# Mutants of a nanobody designed against an SCP2 domain-containing protein

The target was an SCP2 domain-containing protein from Actinomycetota.

Target sequence: MAVFKDAEEANGYIGRMFENVVAEPDFVNATQGTGLVLRLNYVEPETTILVDFPAQKVSYGDEAASAGNATVDLYMKCDDAHNFWLGKLNFPVAMAKKKIRMEGSTAKALKLLPLTKPLFAAYEQMLSDDGRTDLLAAS

Starting nanobody, numbered sequentially: EVQLVESGGGLVQPGGSLTLSCAASGFTDPILDEAWYRQAPGKKRELVAYIFLGIIRLYMKSVKGRFTISRDNAKNSVYLQMNSLRAEDTAVYYCAANAAILSDNYWGQGTLVTVSS

All structures and changes in binding described here were computed; none was measured.

## 1. I to V at position 56

In the starting nanobody, I56 of CDR2 lay against target D26, F27, A30 and P118. The valine mutant ranked far lower and could not be placed reliably on the target. Valine is only one carbon smaller, suggesting that this largely nonpolar patch needed close filling.

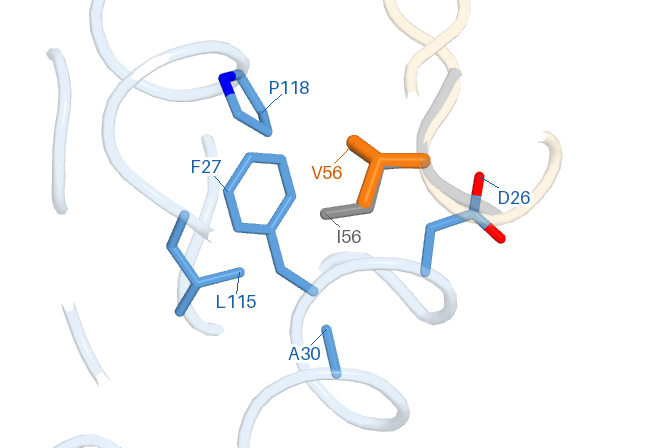
I (gray) to V (orange) at position 56, with target D26, F27, A30, L115 and P118 (blue). Each close-up shows one of several predicted models, with close polar atoms joined by dashes; some don't hold up in repeat predictions, and the text doesn't count them.

## 2. D to Y at position 33 and A to Y at position 100

Binder D33 (CDR1) formed a salt bridge with target K117, which A100 (CDR3) only grazed. Two tyrosines here were predicted to be very harmful, and no dependable complex emerged. Either lost charge pairing or added bulk could have been responsible.

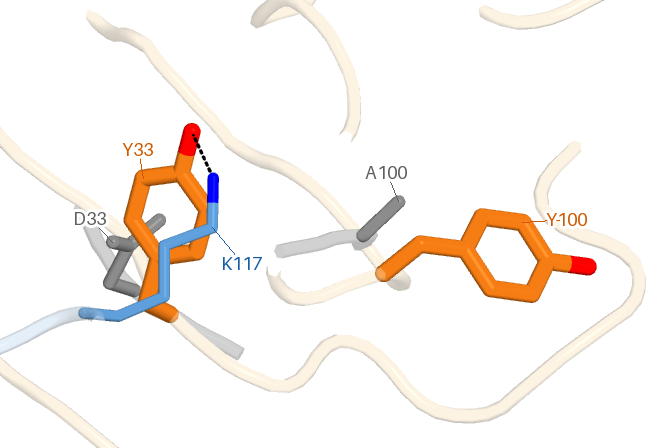
D to Y at position 33 and A to Y at position 100, with target K117.

## 3. N to S at position 98

Binder N98, in CDR3, made marginal contact with target K117. Serine ranked higher and was carried forward in the best design so far. S98 formed a hydrogen bond to K117, probably because its short side chain put a hydroxyl where the lysine could reach it.

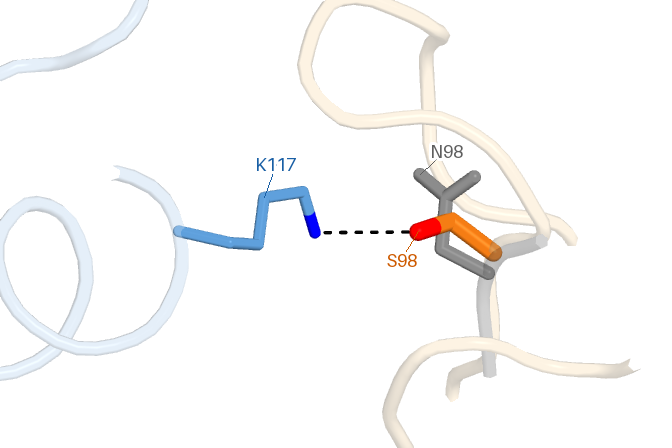
N to S at position 98, with target K117.

## 4. Y to I at position 50

Binder Y50, in CDR2, rested on target P118 and A121. With isoleucine, the mutant ranked far below the best design so far, and its placement was uncertain. A smaller, branched side chain may have failed to cover the helix surface as the flat ring had.

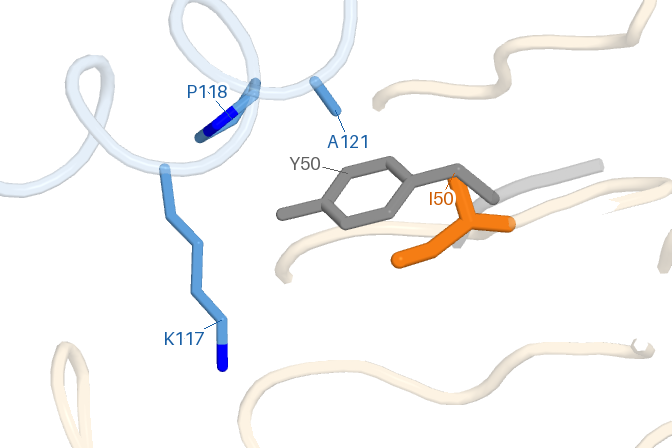
Y to I at position 50, with target K117, P118 and A121.

## 5. R to K at position 57 and I to L at position 101

Binder R57 (CDR2) held target D26 through a salt bridge and a backbone hydrogen bond, while I101 (CDR3) touched target L113 and K117. The paired mutations were predicted to be harmful. L101 kept both contacts, but K57 retained only the backbone bond, and binder D33 lost its packing against K117. Lysine may have been a poor geometric substitute for arginine's broad guanidinium group, although neither mutation was tested alone.

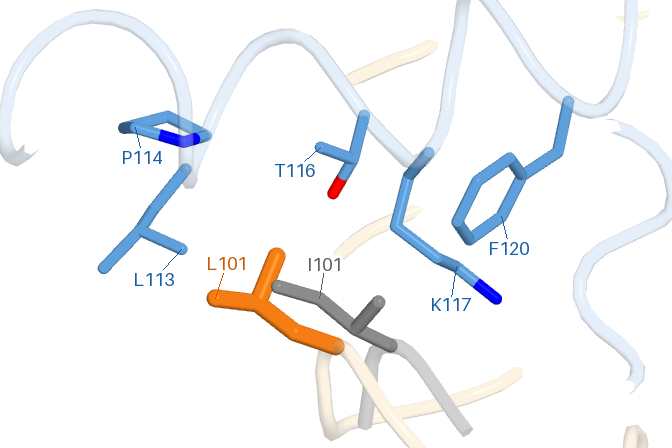
I to L at position 101, with target L113, P114, T116, K117 and F120.

## 6. I to V at position 56 and I to L at position 101

Binder I56 covered the patch around target F27, and I101 met target L113 and K117. This mutant ranked much lower, with no trustworthy binding arrangement. The valine probably sufficed to explain the drop, given its effect in mutant 1.

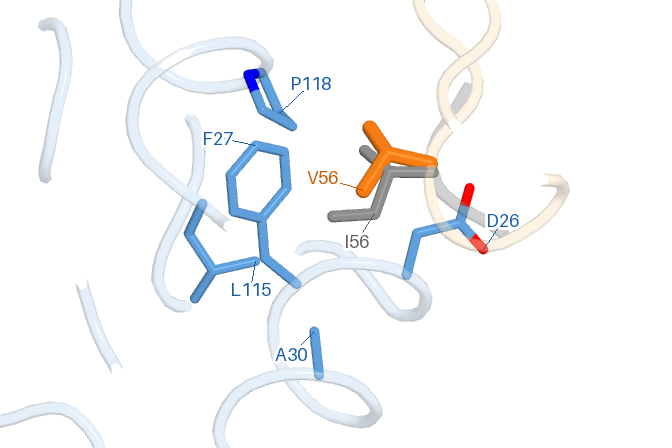
I to V at position 56, with target D26, F27, A30, L115 and P118.

## 7. I to E at position 56

Glutamate replaced the binder isoleucine lodged among target D26, F27, A30 and P118. The mutation was predicted to be strongly harmful and left the complex poorly defined. Burying a carboxylate among nonpolar groups, beside the acidic D26, was likely costly.

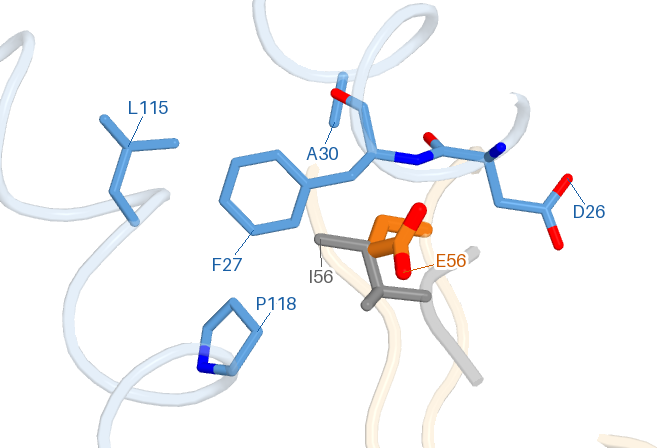
I to E at position 56, with target D26, F27, A30, L115 and P118.

## 8. R to Q at position 57

Binder R57, the charged partner of target D26, became neutral glutamine. The mutant ranked far lower. The backbone hydrogen bond survived but the salt bridge disappeared, as with lysine, suggesting that both the charge and the shape of arginine mattered.

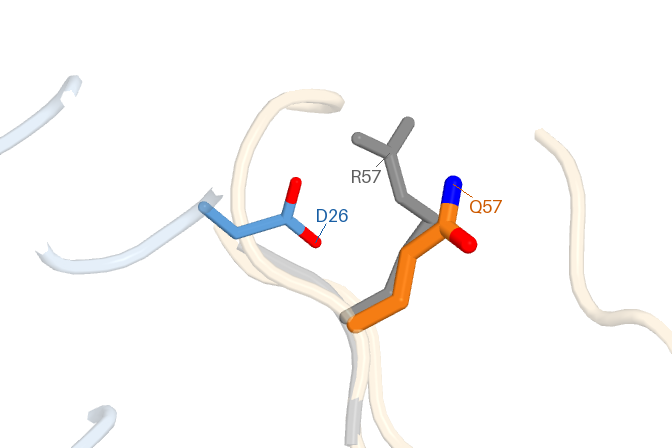
R to Q at position 57, with target D26.

## 9. I to L at position 55

Binder I55, in CDR2, only brushed target D26. Leucine was predicted to be harmless but offered no clear gain and was not kept. Its contact was equally faint, so this position probably contributed little.

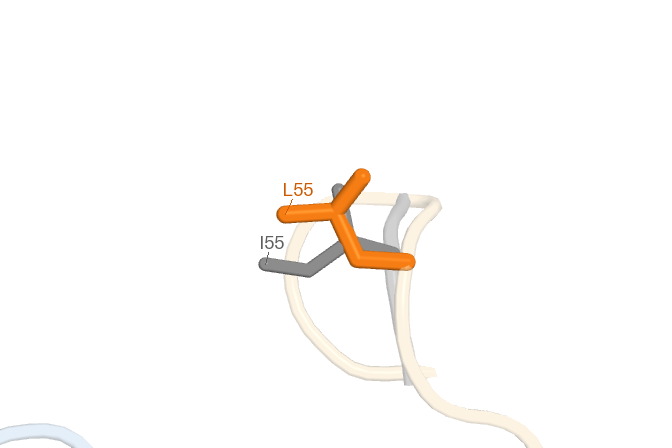
I to L at position 55, with no target residue near enough to show.

## 10. E to M at position 34 and S to A at position 103

Neither binder E34 (CDR1) nor S103 (CDR3) touched the target consistently. The double mutant ranked higher and became the best design so far. M34 and A103 also lacked steady contacts, so the interface did not explain the gain. One or both may have helped to shape the loops.

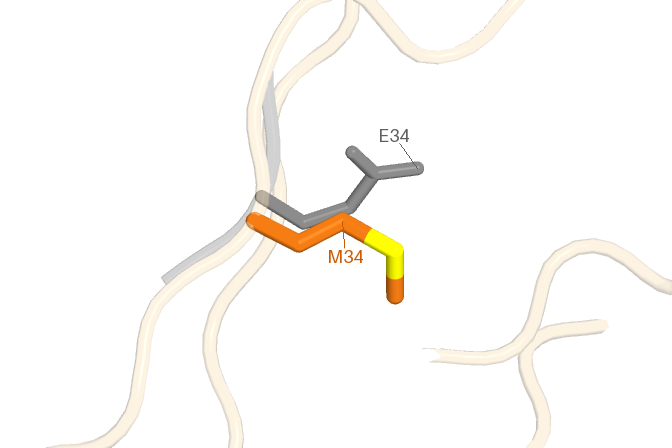
E to M at position 34, with no target residue near enough to show.

## 11. I to H at position 56 and R to K at position 57

Binder I56 occupied the patch around target F27, while R57 paired with target D26. Replacing both was predicted to be very harmful, and the nanobody's placement became unreliable. A polar ring may have fitted the patch poorly, with lysine possibly adding to the loss.

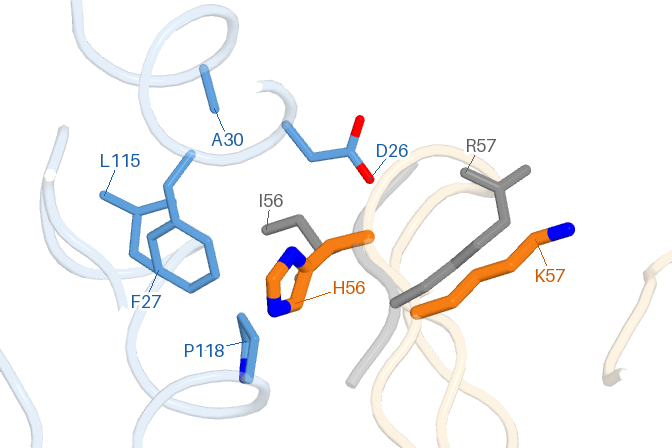
I to H at position 56 and R to K at position 57, with target D26, F27, A30 and P118.

## 12. L to E at position 32

Binder L32, in CDR1, leaned on target K117. The glutamate mutant ranked about level with the best design so far and was not retained. E32 scarcely reached K117, while binder A100 gained a backbone hydrogen bond to that lysine. The two effects may have cancelled.

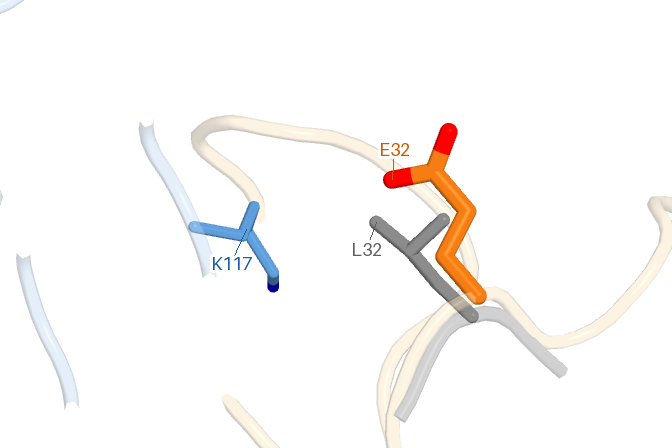
L to E at position 32, with target K117.

## 13. Y to A at position 50 and I to V at position 56

Binder Y50 covered target P118 and A121, and I56 spanned from P118 to the helix bearing F27. Shortening both gave a mutant that ranked far lower and had no well-defined position on the target. Lost nonpolar packing was the likely cause, consistent with mutants 1 and 4.

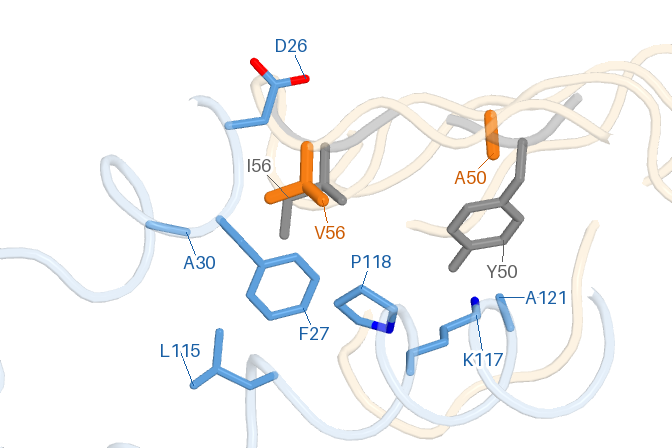
Y to A at position 50 and I to V at position 56, with target F27, A30, P118 and A121.

## 14. Y to H at position 59

Binder Y59, in CDR2, had only glancing contact with target Q125. Histidine was predicted to be strongly harmful. The nanobody sat differently, with H59 making backbone and side-chain hydrogen bonds to target D26. Tyrosine may have supported the original orientation indirectly, and the new bonds apparently did not compensate for the shift.

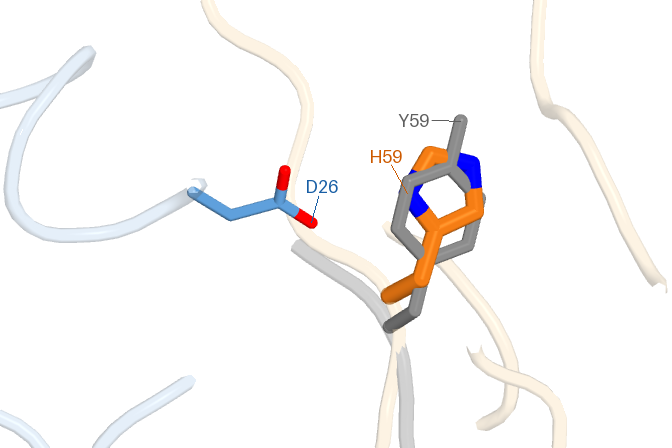
Y to H at position 59, with target D26 and the previous binder superimposed on the new pose.

## 15. L to Y at position 102

Binder L102, in CDR3, sat against N90 in a target loop. Tyrosine ranked higher and was kept. Y102 preserved that contact, reached target F120 and formed a hydrogen bond to the backbone of target F91. Its ring and hydroxyl probably suited a site offering both an aromatic surface and an accessible backbone.

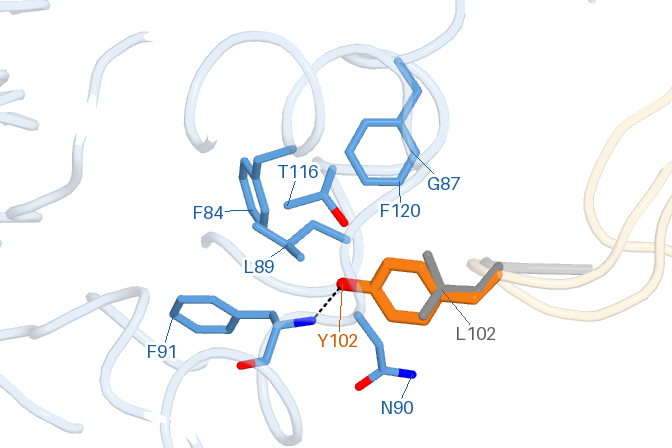
L to Y at position 102, with target residues including N90, F91 and F120.

## Final design and preferences of the target

The best design overall carried S98, M34, A103 and Y102, and ranked far higher than the starting nanobody, with a confidently predicted interface.

Final sequence: EVQLVESGGGLVQPGGSLTLSCAASGFTDPILDMAWYRQAPGKKRELVAYIFLGIIRLYMKSVKGRFTISRDNAKNSVYLQMNSLRAEDTAVYYCAASAAIYADNYWGQGTLVTVSS

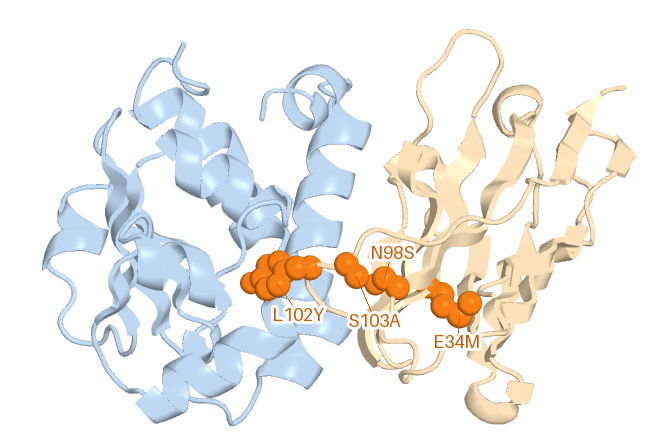
The final complex, with the target pale blue, the binder pale orange and the mutated side chains as orange spheres.

The predictions favored a closely fitted nonpolar core in CDR2: isoleucine at 56 against target F27, A30 and P118, and tyrosine at 50 over P118 and A121. Binder F52 and L58 extended this core, while framework Y37, L47, K61 and K64 met target E124, Q125, D129 and E24, respectively, though none of these was varied.

Around the core, the models preferred arginine at 57 for target D26, serine at 98 and probably aspartate at 33 for target K117, and tyrosine at 102 for target N90, F91 and F120. Binder M34 and A103 were predicted to be helpful as a pair, and positions 32 and 55 tolerated the replacements tried. The predictions argued against smaller or polar side chains at 56, loss of the ring at 50, loss of the salt bridge at 57, histidine at 59, and tyrosines at 33 and 100 together.